# Minibinder design review: a Paraburkholderia antitoxin

The target was the antitoxin Xre/MbcA/ParS toxin-binding domain-containing protein from Paraburkholderia.

Target sequence: MSDPHMVQGARVRKSDASMLRAARRAVFEASDWLTAEQVTRIACPDASGSSVRPDCWNAEGQIFSVRYVQQDYFPAYGLNPERQFRPVAALADVLRVFDSTKDGWHLAYWFASVNSYLDGKRPLDLLATEPGRVIVAAQEEARGVWHG

Starting binder: MRLTPEQELQFRLMDEGFEDFLEEYEKNNPGFDSDNPTEAELEKAESLFEEIVFYYVEEWRRRQ

Predicted starting complex, target first:
């Protein structure tokens, strides 16, 4: 919503707000999103399980979240079911490439969008199976920001 | 992928209820133009509406 080039007090059209809500819905429809409680439950089904702390993983740059309707949601594609639903290792590398230039929603849009460096595939579909390609695609996205 | 029932409810309430909320908000906030709010005004109003939706969905979840 914020744009550093906007004049103070600039008006926002209702159609722009509606398009933002539609884009957020499309992100949630593109893949599964889990609250911190849900992540803890699947990662530690038997547990007194305080060791699974998705918010800490987020703070440490191992995963990201989006905030929607007063809750943080974590992408299932960023969690590895074969490693007790810990973050996919390559995700930290992608986040480091972007180095805080994208917030959670911008990251979510990027992962959900078809990408020409991935032959029209979405980064979210390739993160677990072809992580090197996803990292290169992130580097190309970030390079455009640096030079642009 | 399909939204969960909770997510579907959240998106439906946000999409269908926000305009009615803004009309009531305008009555209680002089100078707010619900048709053309500033970005800051819209963010504040949206955050307040999200809180309402959150508590409604919490109540709904408890009844499931």
């Amino acid at each position: 919503m914020s744009d550093p080039h906007m004049v103070q007090g600039a008006r926002v059209r209702k159609s722009d707000a509606s398009m933002l809500r539609a884009a957020r819905r499309a992100v949630f429809e593109a893949s599964d999103w889990l609250t911190a409680e849900q992540v803890t439950r699947i990662a530690c089904p038997d547990a007194s399980g305080s060791s699974v702390r998705p918010d800490c993983w987020n703070a440490e740059g191992q995963i990201f979240s989006v905030r929607y309707v007063q809750q943080d949601y974590f992408p299932a594609y960023g969690l590895n079911p074969e490693r007790q639903f810990r973050p996919v290792a390559a995700l930290a590398d992608v986040l480091r490439v972007f180095d805080s230039t994208k917030d959670g929603w911008h990251l979510a849009y990027w992962f959900a969008s078809v990408n020409s460096y991935l032959d029209g595939k979405r980064p979210l579909d390739l993160l677990a199976t072809e992580p090197g390609r996803v990292i290169v695609a992130a580097q190309e996205e970030a390079r455009g920001v640096w030079h642009g | 992928m399909r939204l969960t029932p909770e997510q579907e409810l959240q998106f439906r309430l946000m999409d269908e209820g926000f305009e009615d909320f803004l009309e009531e908000y305008e009555k209680n906030n002089p100078g707010f133009d619900s048709d053309n709010p500033t970005e800051a005004e819209l963010e504040k109003a949206e955050s307040l509406f999200e809180e309402i939706v959150f508590y409604y969905v919490e109540e709904w979840r408890r009844r499931q």

Every structure and binding effect described here was computed, and none was measured.

## The central loop and its neighboring helices

The first design, Asp35→Ala + Leu42→Lys, was predicted to weaken binding greatly. Asp35, in the binder's central loop, had formed a salt bridge with target Lys14, while Leu42 in the second helix had rested against target Val12. Neither replacement held a steady contact. The binder shifted and lost hydrogen bonds to target Arg11, Val12 and Trp33, and the starting sequence remained the working design.

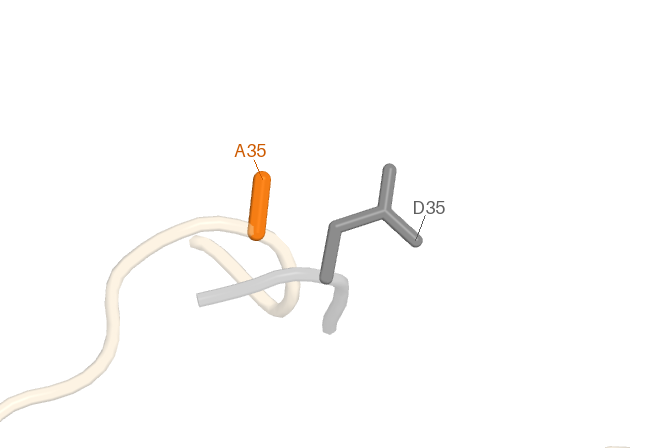
Asp35→Ala, with the old binder laid onto the new pose, the old side chain gray and the new orange; target residues, blue elsewhere, are too distant to appear. In every panel, a dashed line is a polar contact in that particular model; some don't hold up in repeat predictions, and the text doesn't count them.

Arg12→Asp + Glu19→Asp, both in the first helix, increased predicted affinity and became the working design. Arg12 had lacked a steady partner, whereas Asp12 paired with target Arg25, which also exchanged binder Glu8 for Asp15. Asp19 only grazed target Lys14 and Arg21. Reversing a positive charge beside an arginine plausibly helped, although the changes were not tested separately.

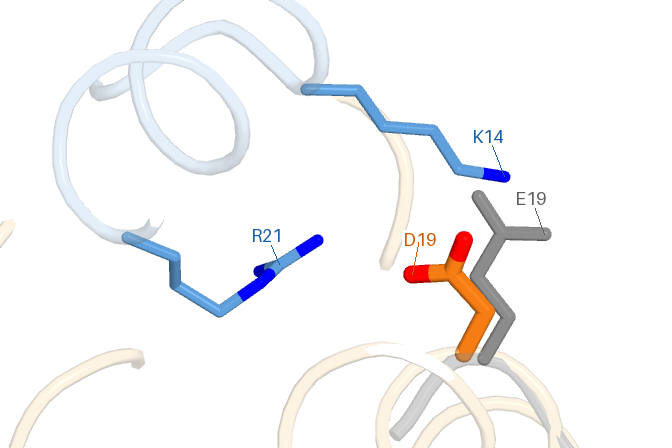
Glu19→Asp beside target Lys14 and Arg21.

With Glu6→Gln + Glu46→Met, predicted affinity decreased. Position 6 in the first helix stayed at the margin, near target Gln71. Glu46 in the second helix had formed a salt bridge with target Arg24 that uncharged methionine could not replace, probably the more important loss. Binder Glu50 also stopped leaning on target Gln70.

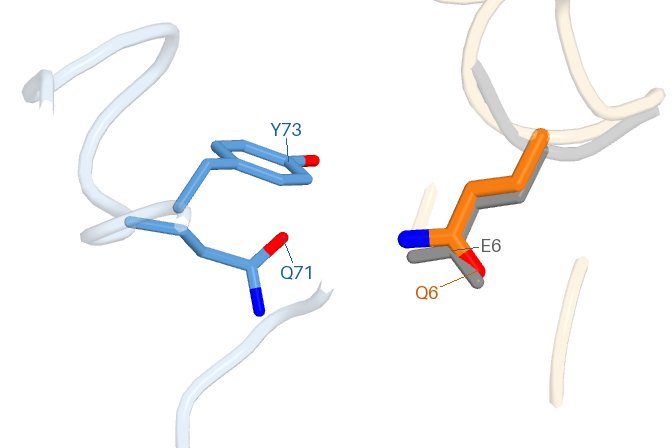
Glu6→Gln beside target Gln71 and Tyr73.

The central loop changes Asp35→Asn + Pro37→Asp were predicted to destabilize the complex. Position 35 made only glancing contacts before and after. Pro37, however, had shared a backbone hydrogen bond with target Val12, and this disappeared along with the one between binder Glu39 and target Ala10. Proline's rigidity may have held the loop in a shape suited to that pairing.

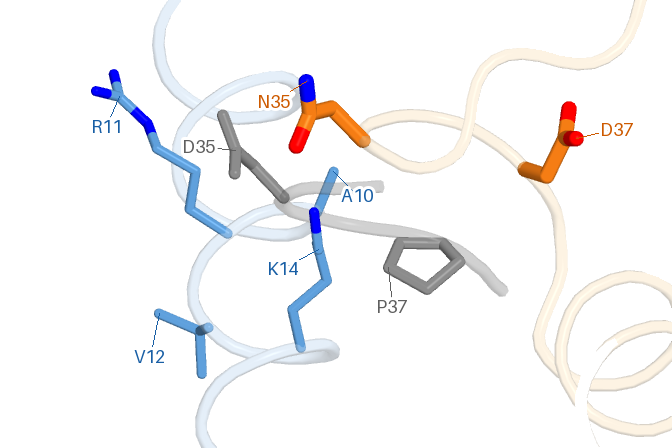
Asp35→Asn + Pro37→Asp with target Ala10, Arg11, Val12 and Lys14.

## Around target Arg21 and Val69

Met14→Ser + Phe54→Leu brought a large decrease in predicted affinity. Met14 in the first helix had lain against target Val69, and Phe54 in the second against target Gln70 and Gln71. Ser14 formed a hydrogen bond with target Tyr68, and Leu54 met Val69 and Gln70. Despite some gains elsewhere, the binder lost its hydrogen bonds to target Trp33 and Gln70 and its salt bridge with Arg24. The smaller side chains may have seated the helices less well.

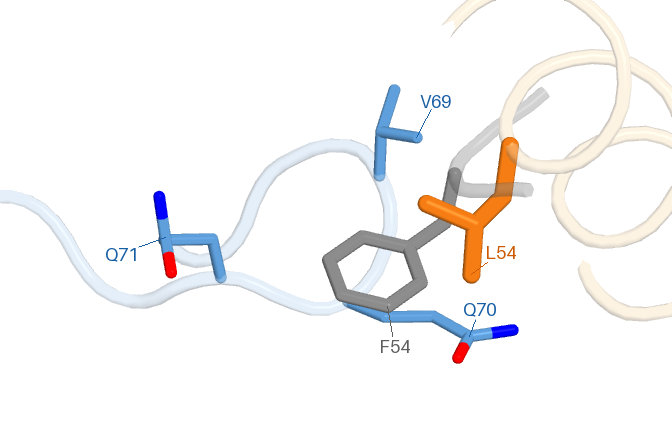
Phe54→Leu with target Val69, Gln70 and Gln71.

Asp15→Ala + Glu41→Arg was predicted to destabilize the complex severely. The first helix gave up the salt bridge from Asp15 to target Arg25, leaving an alanine that scarcely reached target Arg21. In the second helix, Glu41 had brushed target Arg11, and Arg41 found no lasting partner. Both changes made the binder more positive, probably a poor match for this arginine-rich surface.

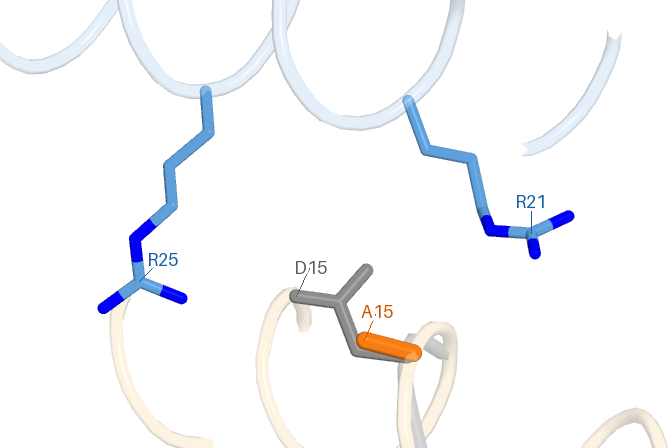
Asp15→Ala beside target Arg21 and Arg25.

For Met1→His + Asp15→Trp, predicted affinity decreased sharply. The binder's terminal Met1 had touched target Ala30 and Ser31, and Asp15 had paired with target Arg25. The variant could not be placed reliably, so its contacts were unknown. Both designs that removed Asp15 fared badly, suggesting that this acid mattered, though each carried a second change.

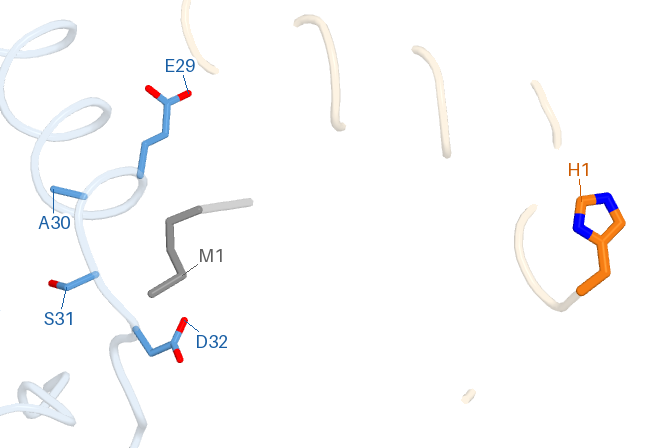
Met1→His laid onto the earlier pose, with target Glu29, Ala30, Ser31 and Asp32.

Phe18→Glu + Leu42→Phe was predicted to strengthen binding, and both changes entered the working design. Phe18 in the first helix had hardly reached target Arg21, but Glu18 lay along it and formed a salt bridge. Phe42 kept leucine's contact with target Val12 and extended to Ala17. Binder Glu23 gained a salt bridge with target Lys14 and Glu50 a hydrogen bond to target Gln70, while Glu46 lost its pairing with target Arg24. Better charge matching, fuller hydrophobic packing or both could explain the gain.

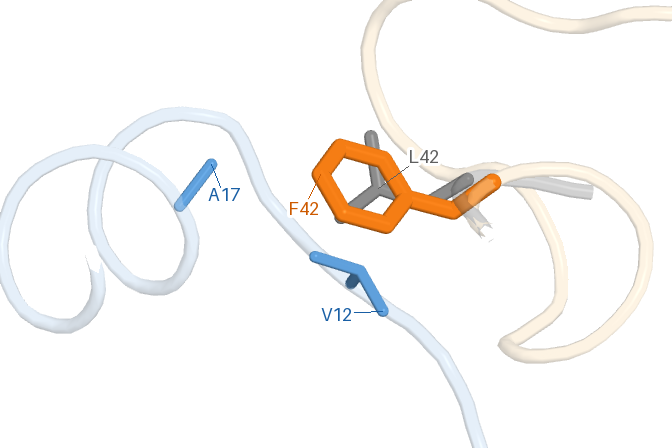
Leu42→Phe with target Val12 and Ala17.

Met14→Phe + Glu18→Gln left predicted affinity about the same and was not kept. Phe14 rested on target Arg21 and Tyr68 instead of Val69, and Gln18 held Arg21 through a hydrogen bond in place of a salt bridge. Binder Asp19 and Glu46 gained salt bridges with target Arg21 and Arg24, respectively, perhaps offsetting contacts lost at target Ala10, Arg25 and Gln70.

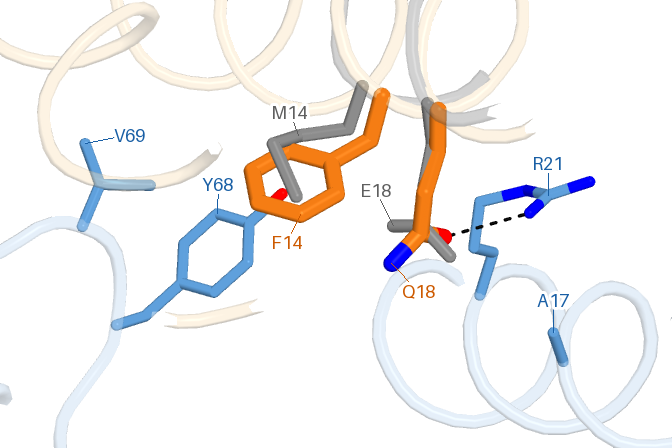
Met14→Phe + Glu18→Gln with target Ala17, Arg21, Tyr68 and Val69.

## The first helix near target Phe28 and Tyr73

Predicted affinity decreased steeply with Phe11→Val + Asp19→Tyr. The binder's Phe11 had nestled among target Arg24, Arg25, Phe28 and Tyr68, while Asp19 had only skimmed target Lys14 and Arg21. No dependable pose emerged. Valine was probably too small to fill the ring's place, although losing an acid near basic residues may also have contributed.

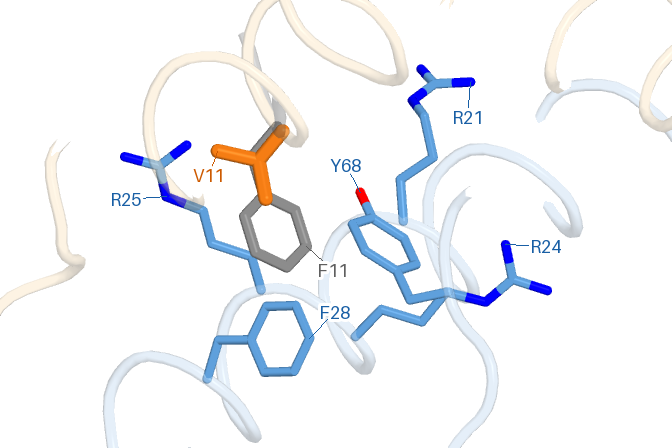
Phe11→Val with target Arg21, Arg24, Arg25, Phe28 and Tyr68.

Leu3→Ile + Glu23→Gln made little difference to predicted binding, so the working design stood. In the binder's N-terminal loop, Ile3 retained target Phe28 and Glu29 but let go of Arg25. In the first helix, Gln23 reduced a salt bridge with target Lys14 to a faint contact, and binder Glu50 lost its hydrogen bond to target Gln70. These interactions appeared dispensable in this setting.

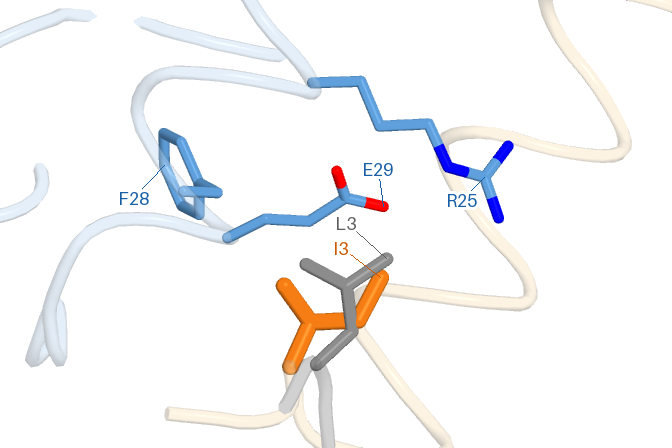
Leu3→Ile beside target Arg25, Phe28 and Glu29.

The design carrying Phe11→Tyr + Asp35→Glu was predicted to weaken binding. The binder adopted a different pose in which neither new residue had a steady partner, giving up both the packing around target Phe28 and the salt bridge from position 35 to target Lys14. Although both changes were conservative, the added hydroxyl or the longer acid may not have fitted the original arrangement.

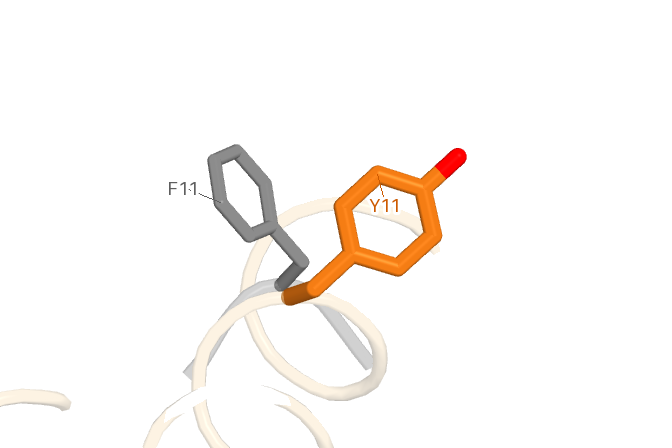
Phe11→Tyr, with the old binder laid onto the new pose and no target residue near enough to draw.

Gln10→Tyr + Asp19→Glu was predicted to destabilize the complex greatly. Binder Gln10 had touched target Val69 and formed a hydrogen bond with target Tyr73, whereas Asp19 had been peripheral. The variant's placement was too uncertain to show new contacts. Because the starting binder had accommodated Glu19, the tyrosine was the likelier cause.

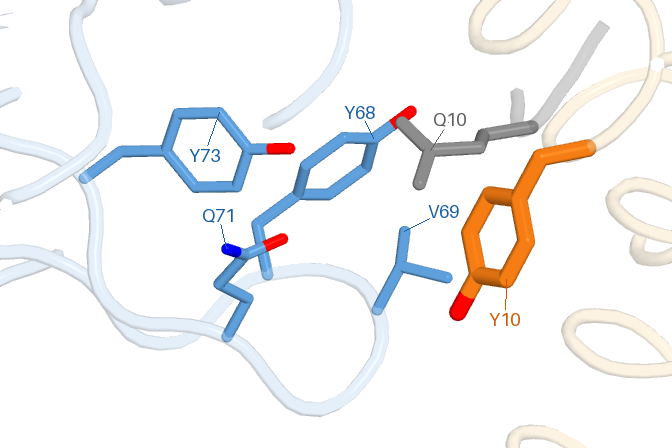
Gln10→Tyr with target Tyr68, Val69, Gln71 and Tyr73.

After Glu8→Gln + Gln10→Phe, predicted affinity was far below that of the working design, and no reliable pose was found. Binder Glu8 had made only fleeting contact with target Arg25, while a phenylalanine side chain at position 10 could not reproduce the hydrogen bond to target Tyr73. Together, the two aromatic replacements suggested that this site suited a slender, polar amide better than a ring.

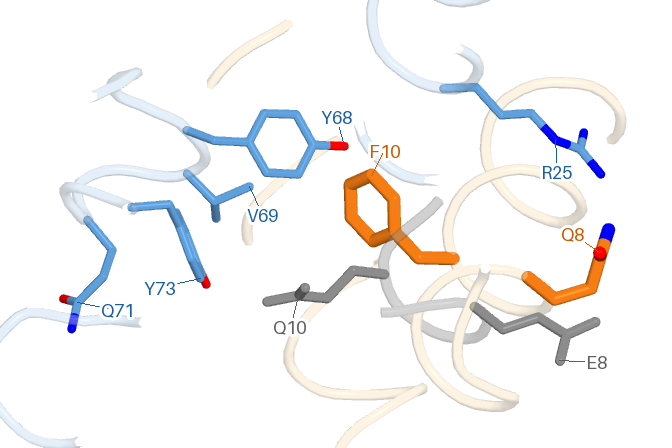
Glu8→Gln + Gln10→Phe with target Arg25, Tyr68, Val69, Gln71 and Tyr73.

## The second helix near target Gln70 and Arg24

Glu18→Lys + Glu50→Gln was predicted to weaken binding substantially. Glu18 had paired with target Arg21, and Glu50 had lain against target Val69 and Gln70, hydrogen bonding to the latter. The binder moved to another pose, with neither replacement steadily engaged. Repulsion between Lys18 and target Arg21 offered a plausible explanation.

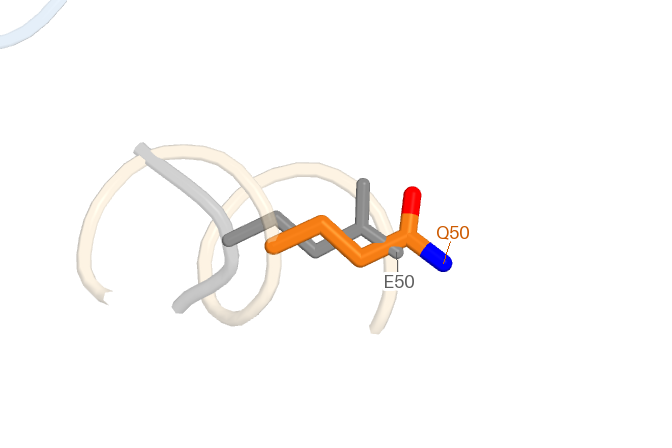
Glu50→Gln, with the old binder laid onto the new pose and no target residue within drawing range.

Met1→Ser + Glu50→Gln was predicted to stabilize the complex and became the working design. Position 1 had no steady contact before or after. Gln50 settled against target Tyr68 and Val69 and formed a hydrogen bond to the Val69 backbone, perhaps because an amide can donate one where a carboxylate cannot. Binder Arg2 reached target Asp32, and binder Asp19 and Glu46 gained salt bridges with target Arg21 and Arg24. Gln50 could not take sole credit, but its acceptance here pointed to Lys18 as the previous design's problem.

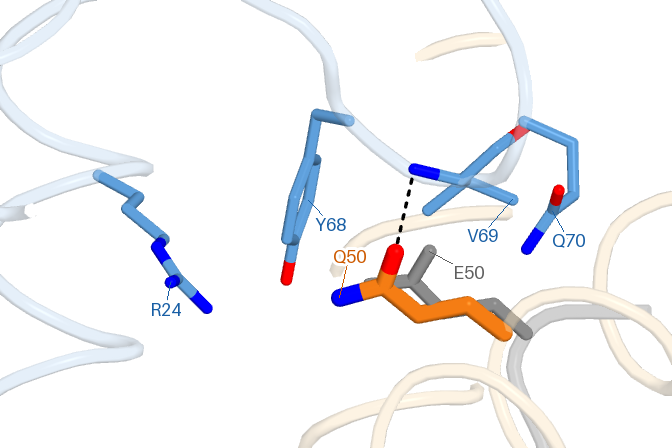
Glu50→Gln with target Arg24, Tyr68, Val69 and Gln70.

With Phe11→Leu + Glu46→Lys, predicted affinity decreased greatly. Leu11 kept none of the ring's contacts, and the salt bridge from position 46 to target Arg24 was gone. In a different pose, Lys46 met target His106 and Trp146 and paired with Glu141, close to the like-charged target Lys102. Losing the ring, reversing the charge or both probably disfavored the original site.

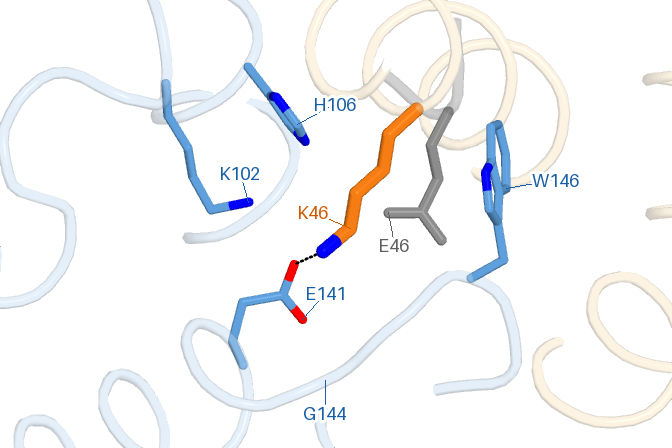
Glu46→Lys, with the old binder laid onto the new pose, near target Lys102, His106, Glu141, Gly144 and Trp146.

## The interface as a whole

The best design combined Met1→Ser + Arg12→Asp + Phe18→Glu + Glu19→Asp + Leu42→Phe + Glu50→Gln. Its predicted affinity was far above that of the starting binder, and its interface was modelled with confidence.

Final binder: SRLTPEQELQFDLMDEGEDDFLEEYEKNNPGFDSDNPTEAEFEKAESLFQEIVFYYVEEWRRRQ

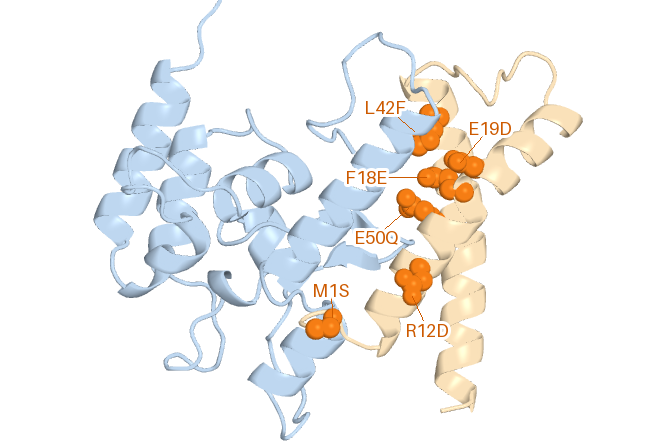
The whole final complex, with the target pale blue, the binder pale orange and side chains that differ from the start as orange spheres.

Because changes always came in pairs, preferences at single positions remained inferences. The predictions favored an acidic binder face: Asp12 and Asp15 toward target Arg25; Asp15, Glu18 and Asp19 toward target Arg21; Glu46 toward target Arg24; and Asp35 toward target Lys14. Neutral glutamine was tolerated at binder positions 18 and 23.

For packing, they favored phenylalanine at binder position 11 among target Arg24, Arg25, Phe28 and Tyr68, at 42 against target Met6, Val12 and Ala17, and at 54 over target Val69 to Gln71. Binder Gln7, Gln10 and Gln50 supplied hydrogen bonds to target Trp33, Tyr73 and Val69, respectively, while the binder backbone around Pro37 bonded to target Ala10 to Val12.

The predictions disfavored designs that replaced binder Phe11, even with tyrosine or leucine, put a ring at position 10, removed Asp15, disturbed the central loop, or shrank positions 14 and 54 together. Every design that introduced lysine or arginine, at binder position 18, 41, 42 or 46, was predicted to bind far more weakly.